# Reading an antibody interface on a DUF2283 protein

How do you grip a surface where charged side chains, polar groups and greasy patches sit side by side? Burying a polar group costs it its water, so a binder has to offer a partner in return while fitting the hydrocarbon next door. That is our problem with this DUF2283 domain-containing protein from Bacillales.

The target sequence is: MYVQKENEKINYDKEHDVLYIFIGPPRMAYEDEVSPGIFLRKDDDTDEVIGAIIMGYRKIDIDHLINVIPFQIDFKRINEQFIN

We start from this antibody Fv: VH: QVQLLESGGKLVKPGGSLRLSCAASGFTFDDDSMIWIRQAPGKGLEWISYIGSLGLIKIYADSLMGRFTISRDNAKNSLYLQMNSLRTEDTAVYYCARDETVYDDSGNEVEYIGHWGQGTLVTVSS VL: DIVMTQSPLSLPVTPGEPASISCRSSQSLLYSDGNNYLEWYLQKPGQSPQLLIYLASNRASGVPDRFSGSGSGTDFTLKISRVEAEDAGVYYCMQSLLYPRTFGGGTKVEIK

Modelled complex:
């Protein structure tokens, strides 16, 4: 399932259980794996965190995600809209 | 016409809590991210919090030390700031602001703060 | 955080004369798209701030052409070609390249 607005995009790949999070306007990014299966999207130019890619989302402890992702995510609403 | 109207600012004691509201009209509220910015009396501007257009992603200035929560209700065209464990240094006029999209000459999408509310005064004092 | 430094702190001007306000950032605001992510705001007495300039040099809608922004990298300037009484207030620069957004300390323009 895919939900898109210009400055906040959430895409959940149900087939592969991957949650994609994009922050702000479209920008070129690289992926930095900060924990197994958890990637921060980082701006190619500034290295600012501009999103996340979470593989195996349904299996990962939410408290672990909070610890390694440096921005706040409303996991309850994401689960309600995309997972449950 | 774009309008942003803050409310809820009042005198509170240190350690107290307060919830600010911002009513939006004149634009498609759920297309834009929203911001809180504050200004202590006689001082400059401080960006303090951001919330994405869907309300799922939030960013806070470190100076808040986890004491504030930004939220929005897109069905009501409303933005909120829940402030807990208030301190005297939180005394300020609080502005809600609209993070608007413009395109440069090359078609790149950029954001700027195009509209500000009137502000609401929060005073934290014994 | 990117530190924004403005000068002067206070700028008394005679109506009809030019004014120039400086803003310096602790790191470059020039992004790979060729834009400098620097904005200028005016807060008139008793009012909320209003946008004057975005992307260092673009005037916002309704802003008179006596206002111009320039600069690149870490050094930026706002110029008012002929100051009018309504231009009195505090001018702020803000960087919009990184979160958190950060403002300069302000420059108070006073009409003599």
């Amino acid at each position: 399932m895919y939900v898109q607005k210009e400055n906040e995009k959430i895409n959940y790949d149900k087939e592969h259980d991957v949650l994609y999070i994009f922050i702000g306007p479209p920008r070129m990014a690289y992926e930095d794996e900060v924990s197994p299966g958890i990637f921060l999207r980082k701006d190619d130019d500034t290295d600012e965190v501009i999103g996340a890619i979470i593989m195996g989302y349904r299996k990962i402890d939410i408290d672990h995600l909070i610890n390694v992702i440096p921005f706040q995510i409303d996991f309850k609403r994401i689960n309600e809209q995309f997972i449950n | 016409q774009v309008q942003l109207l803050e409310s809820g600012g009042k005198l509170v004691k240190p350690g107290g809590s307060l919830r600010l509201s911002c009513a939006a009209s004149g634009f498609t509220f759920d297309d834009d991210s929203m911001i809180w910015i504050r200004q202590a009396p006689g001082k400059g501007l401080e960006w303090i919090s951001y919330i994405g257009s869907l309300g799922l992603i939030k960013i806070y200035a470190d100076s808040l030390m986890g004491r504030f929560t930004i939220s929005r209700d897109n069905a009501k065209n409303s933005l909120y700031l829940q402030m807990n464990s208030l301190r005297t240094e939180d005394t300020a006029v609080y502005y809600c602001a609209r993070d608007e999209t413009v395109y440069d000459d090359s078609g790149n999408e950029v954001e700027y703060i195009g509209h500000w509310g009137q502000g609401t005064l929060v005073t934290v004092s014994s | 955080d990117i530190v924004m430094t403005q000068s002067p702190l206070s700028l008394p001007v005679t109506p009809g004369e030019p004014a120039s306000i400086s803003c310096r950032s602790s790191q470059s605001l020039l992004y790979s798209d060729g834009n400098n992510y620097l904005e200028w705001y005016l807060q008139k007495p008793g009012q909320s701030p209003q946008l004057l300039i975005y992307l260092a040099s673009n005037r916002a809608s309704g802003v008179p052409d006596r206002f111009s922004g320039s600069g690149s990298g870490t050094d930026f300037t706002l110029k008012i070609s002929r100051v009018e009484a309504e231009d009195a207030g505090v001018y702020y620069c803000m960087q919009s390249l990184l979160y958190p957004r950060t403002f300069g300390g302000g420059t108070k323009v006073e009409i003599k």

Numbering runs sequentially along each chain. Every structure and binding effect here comes from computation, and none from measurement.

At the outset, the heavy-chain CDR-H2 loop lies against target N7 and E8 and reaches the stretch from F71 to I78. The light chain meets target R27 and the region from D43 to E48. We compare each candidate with the template, meaning the best design so far.

## The light-chain rim and CDR-H2

We begin with light-chain Y31W, which one would expect to bind far more weakly than the template. The tyrosine in CDR-L1 rests against target R27, D43, D45 and T46 and hydrogen-bonds to D43. Tryptophan yields no reliable model of the complex, so we can only suspect that its larger ring fits poorly.

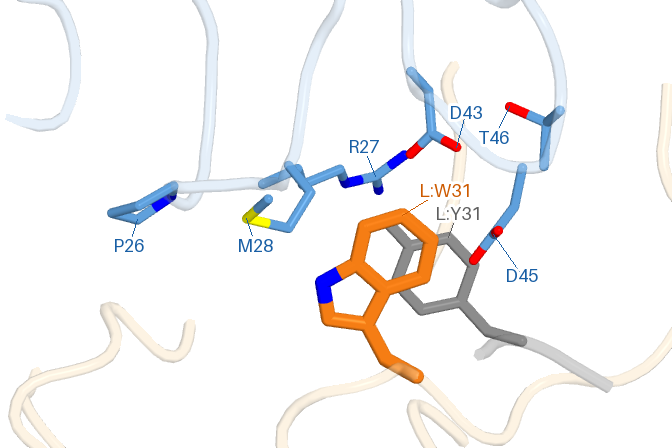
Light-chain Y31W near target R27, D43, D45 and T46, with the old side chain gray, the new one orange and target residues blue. Only one of the repeated predictions is pictured each time, with dashes for its possible hydrogen bonds; a bond that most other predictions lack is treated as absent in the text.

Heavy-chain G52R sharply lowers predicted binding. This CDR-H2 glycine just grazes target N7 and E8, and with arginine the complex cannot be placed confidently. There may be no room for a long side chain.

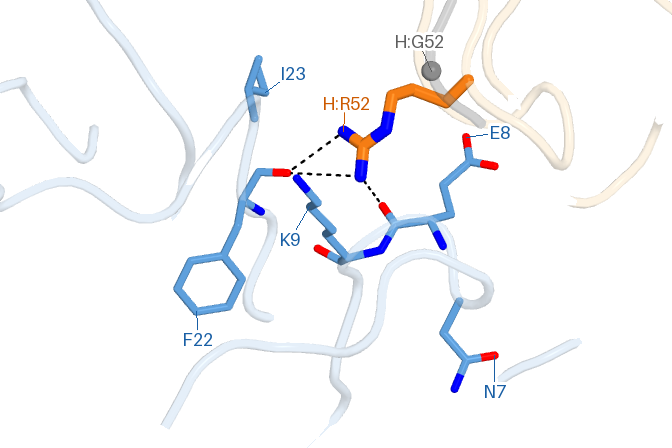
Heavy-chain G52R near target N7, E8 and I23.

## Around CDR-H3 and CDR-L3

If I had to sum up the prediction for heavy-chain K58S+N108T+E109L, it'd be much better. Serine 58 keeps the backbone hydrogen bond to target Q72, and position 108 has no steady contact either way. Leucine 109 still touches target P25, loses P26, and removes a negative charge near target E6. Heavy-chain V102 also gains target Y2. Relief of repulsion is plausible, but we cannot divide the credit. This becomes the template.

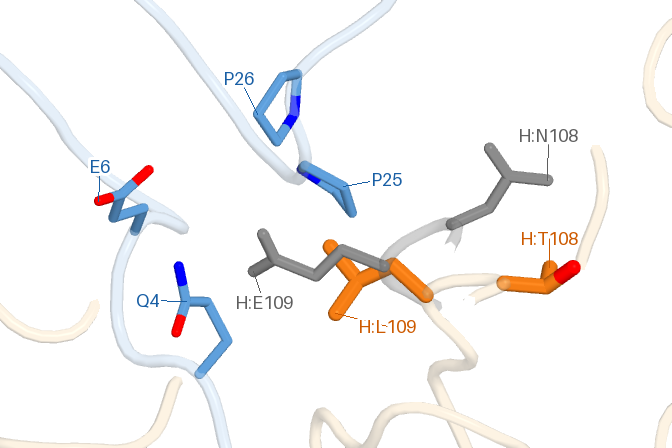
Heavy-chain E109L and N108T near target Q4, E6, P25 and P26.

Light-chain L98R, placed in this template, shifts predicted binding unfavorably. The CDR-L3 leucine lies against target T46 and E48. Arginine keeps E48 and hydrogen-bonds to the T46 backbone, but heavy-chain V102 loses target Y2. The new bond apparently fails to make up for the lost packing.

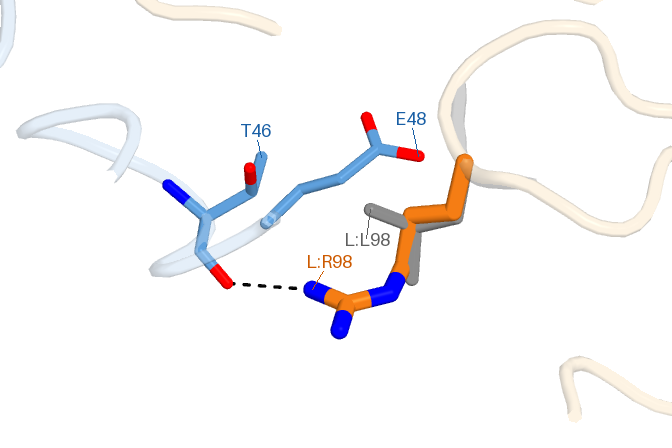
Light-chain L98R beside target T46 and E48.

One would expect the light-chain P100K candidate to bind more tightly. Proline has no steady target contact, and lysine only brushes target E48, while neighboring light-chain Y99 gains contact with target I23. Perhaps replacing the rigid proline lets CDR-L3 settle differently. We carry this mutation forward.

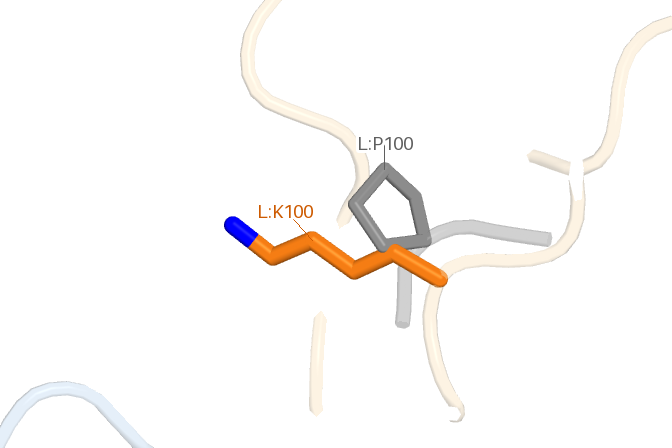
Light-chain P100K, with no target residue close enough to draw.

Now light-chain L98R returns, and here it keeps predicted binding about steady. Arginine touches target E48 and gives up the leucine's contact with T46. Its cost seems to depend on the surroundings, but it helps in neither template, and leucine stays.

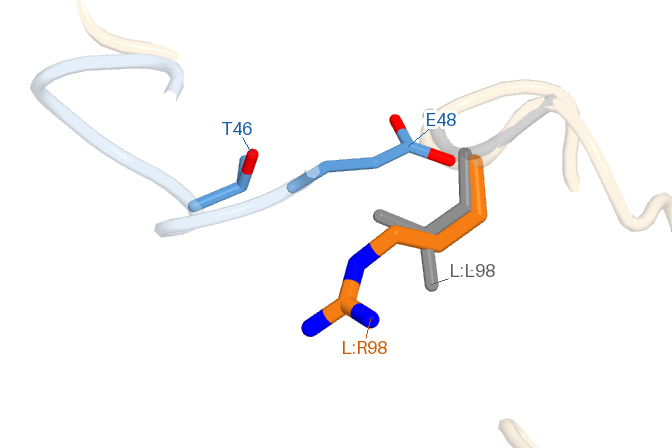
Light-chain L98R in the updated template, beside target T46 and E48.

## Facing target N7 and E8

In a word, the prediction for heavy-chain S53R is worse. Serine hydrogen-bonds to target N7 through its side chain, and to N7 and E8 through its backbone. Arginine bonds to the target backbone at K5, N7 and E8, but heavy-chain L56 and I57 lose their backbone bonds to E8. Despite gains elsewhere, the larger residue seems to unsettle the loop.

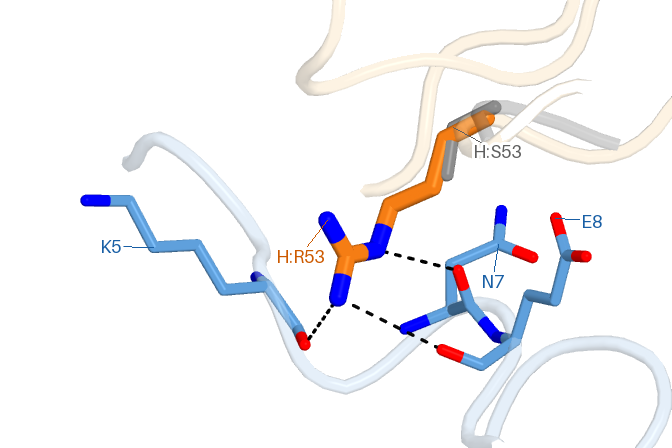
Heavy-chain S53R among target K5, N7 and E8.

Heavy-chain D31S+S53F, together with light-chain L98F, shifts computed binding unfavorably. Position 31 trades a backbone bond to target N7 for a faint touch on Q4. Phenylalanine 53 lies against target K5, N7 and E8 but loses serine's bonds to N7, while phenylalanine 98 keeps leucine's partners. The lost hydrogen bonds may matter, though no mutation is isolated.

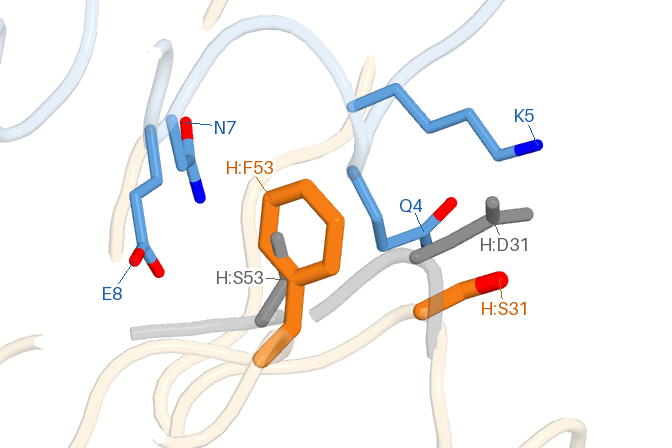
Heavy-chain S53F and D31S near target Q4, K5, N7 and E8.

Combine heavy-chain D32Y+G52H with light-chain L98T, and one would expect far weaker binding. Position 32 shifts its marginal contact from target N7 to V3, histidine reaches target I10, and threonine keeps only target E48. Heavy-chain S53 loses its side-chain bond to N7, and L54 loses its hold on E8. Crowding at position 52 would fit, but the other mutations could contribute.

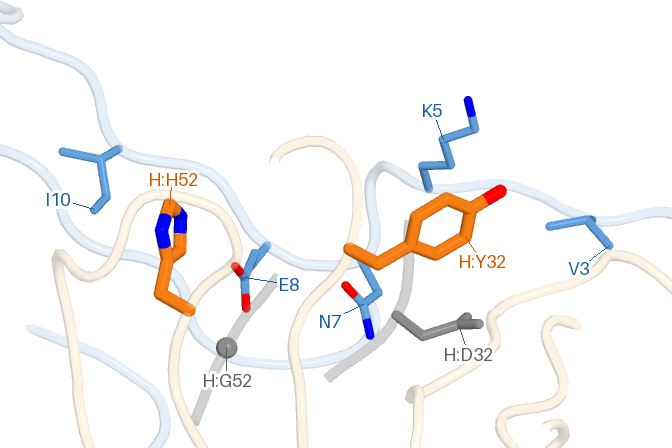
Heavy-chain G52H and D32Y near target V3, N7, E8 and I10.

Heavy-chain G52R+S58N+Y103E greatly lowers predicted binding. In the template, these positions meet target N7 and E8, Q72, and Y2, respectively. The candidate gives no trustworthy arrangement to inspect. G52R did the same alone in the starting design, so we learn little about its companions.

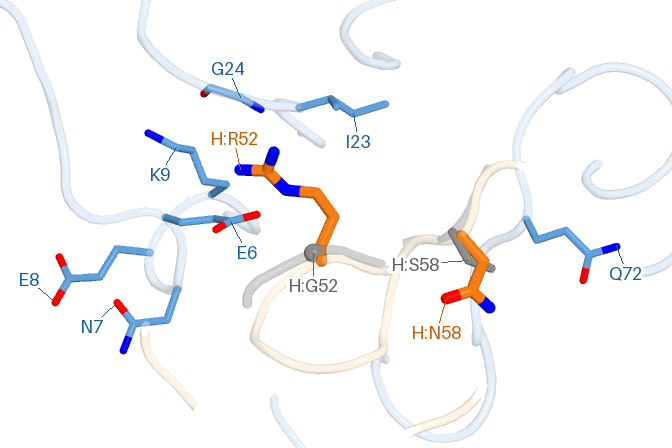
Heavy-chain G52R and S58N near target N7, E8, I23 and Q72.

## The CDR3 side chains

My one-word summary of the prediction for heavy-chain Y103D is neutral. The CDR-H3 tyrosine leans on target Y2, whereas aspartate finds no steady partner. That aromatic contact apparently contributes little. The template keeps tyrosine.

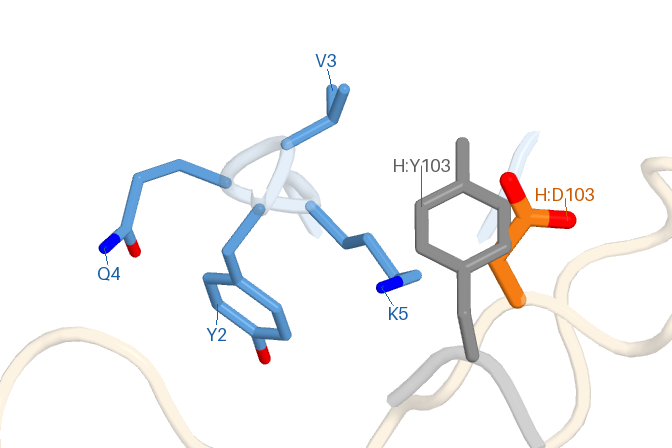
Heavy-chain Y103D near target Y2, V3, Q4 and K5.

Light-chain K100E leaves predicted binding about where it was. Both residues only skim target E48. Since reversing the charge makes little difference, the earlier gain probably owes more to losing proline than to attracting E48. Lysine stays.

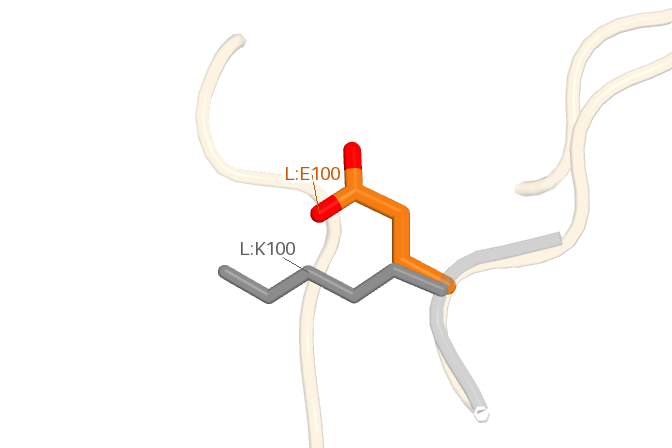
Light-chain K100E, with no target residue within drawing range.

## CDR-H2 and CDR-L1 again

One would expect heavy-chain G55T to bind much more weakly. Glycine's backbone hydrogen-bonds to target E8. Threonine bonds to target R77 instead, and backbone bonds from heavy-chain L54 to R77 and L56 to E8 disappear, as does the side-chain bond from S53 to target N7. The loop may need a shape that glycine adopts most easily.

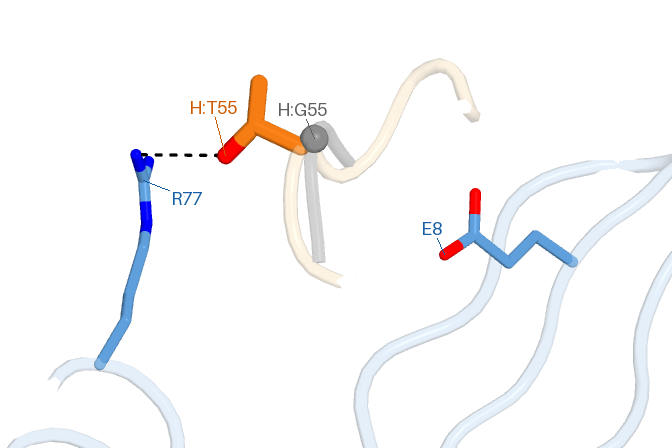
Heavy-chain G55T beside target E8 and R77.

At the same position, heavy-chain G55K also lowers computed binding steeply. Lysine loses the bond to target E8 and puts its positive charge against target R77, while heavy-chain L54 again loses its bond to R77. Repulsion may add to the cost, but uncharged threonine fares badly too, which points to the loss of glycine itself.

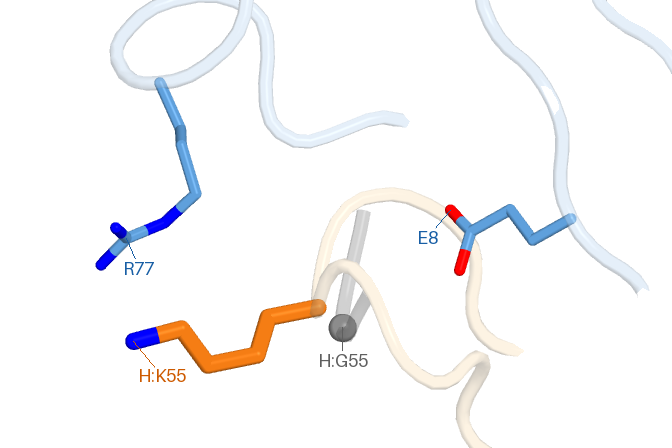
Heavy-chain G55K beside target E8 and R77.

For light-chain Y31F, the predicted verdict is worse. Phenylalanine keeps the ring contacts with target R27, D43, D45 and T46, but has no hydroxyl to bond with D43. Taken with the tryptophan result, this suggests that the site wants both tyrosine's size and its hydroxyl.

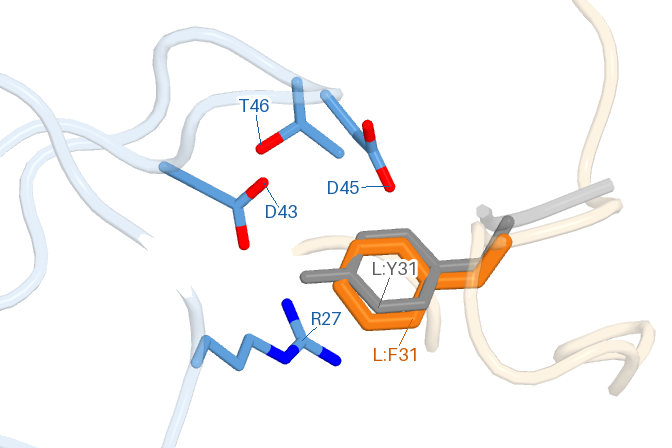
Light-chain Y31F among target R27, D43, D45 and T46.

Heavy-chain S53Y, placed in the template, moves predicted binding in the unfavorable direction. Tyrosine lies against target N7 and E8 and hydrogen-bonds to E8, but serine's bonds to N7 are gone. Light-chain Y31 also loses target T46. As with arginine and phenylalanine, bulk seems a poor substitute for a small, well-placed hydroxyl.

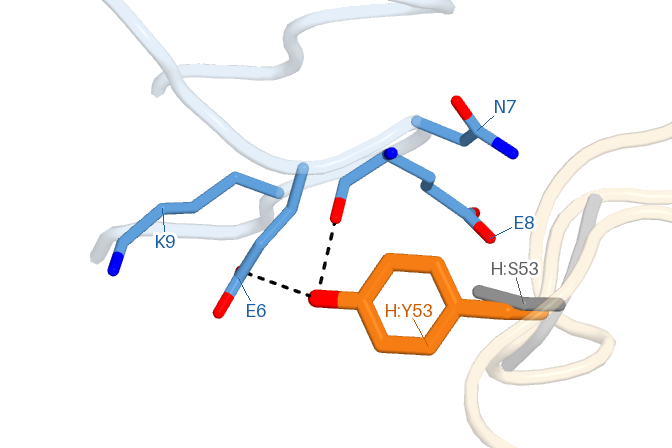
Heavy-chain S53Y near target E6, N7, E8 and K9.

One would expect heavy-chain Y50W to bind more tightly. At the base of CDR-H2, tyrosine hardly reaches target N7 and I23, whereas tryptophan settles against both. Heavy-chain L54 and T101 gain target Q4 and E6, respectively, and light-chain Y99 gains target G24. The broader ring plausibly fills spare space. This becomes the template.

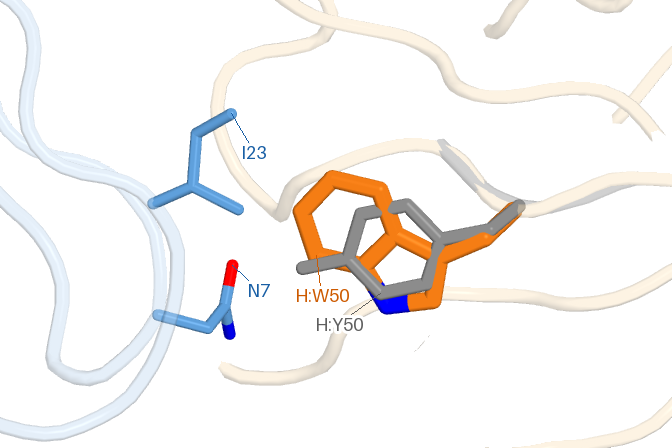
Heavy-chain Y50W beside target N7 and I23.

## The whole interface

That candidate is our best overall, carrying heavy-chain Y50W+K58S+N108T+E109L and light-chain P100K. Its interface is modelled with confidence, and it is predicted to bind far better than the starting design.

Its sequence is: VH: QVQLLESGGKLVKPGGSLRLSCAASGFTFDDDSMIWIRQAPGKGLEWISWIGSLGLISIYADSLMGRFTISRDNAKNSLYLQMNSLRTEDTAVYYCARDETVYDDSGTLVEYIGHWGQGTLVTVSS VL: DIVMTQSPLSLPVTPGEPASISCRSSQSLLYSDGNNYLEWYLQKPGQSPQLLIYLASNRASGVPDRFSGSGSGTDFTLKISRVEAEDAGVYYCMQSLLYKRTFGGGTKVEIK

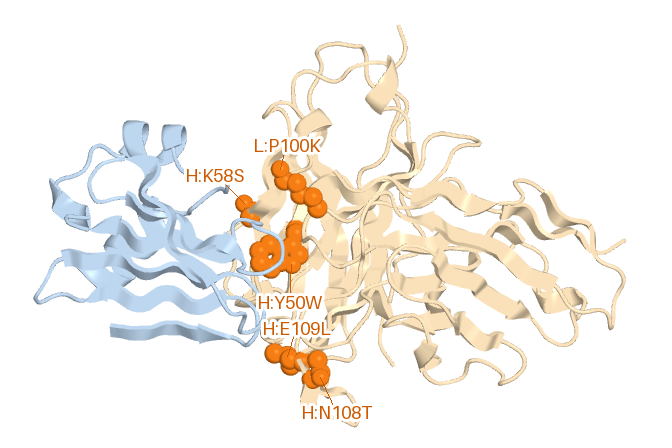
The final complex, with the target pale blue, the binder pale orange and side chains that differ from the start as orange spheres.

So what does this target want? The predictions favor an undisturbed CDR-H2 whose backbone bonds to target N7, E8, Q72, D74 and R77. That means glycine at heavy-chain 52 and 55 and a small serine at 53. Around them, heavy-chain L54 and I57 supply hydrophobic contact, with I57 against target I10, I21, I23, F71 and I73, while heavy-chain D30 and D31 pair with target K5. Those four side chains are supported mainly by their modelled contacts.

Extra bulk is favored at heavy-chain 50, as tryptophan against target N7 and I23. An uncharged heavy-chain 109 near target E6 looks sensible, though it is never tested alone. On the light chain, the predictions favor tyrosine at 31 for target D43, give no reason to replace leucine at 98, and prefer lysine or glutamate to proline at 100. Above all, they argue against larger side chains at heavy-chain 52, 53 and 55, where new contacts tend to come at the expense of the loop's existing hydrogen bonds.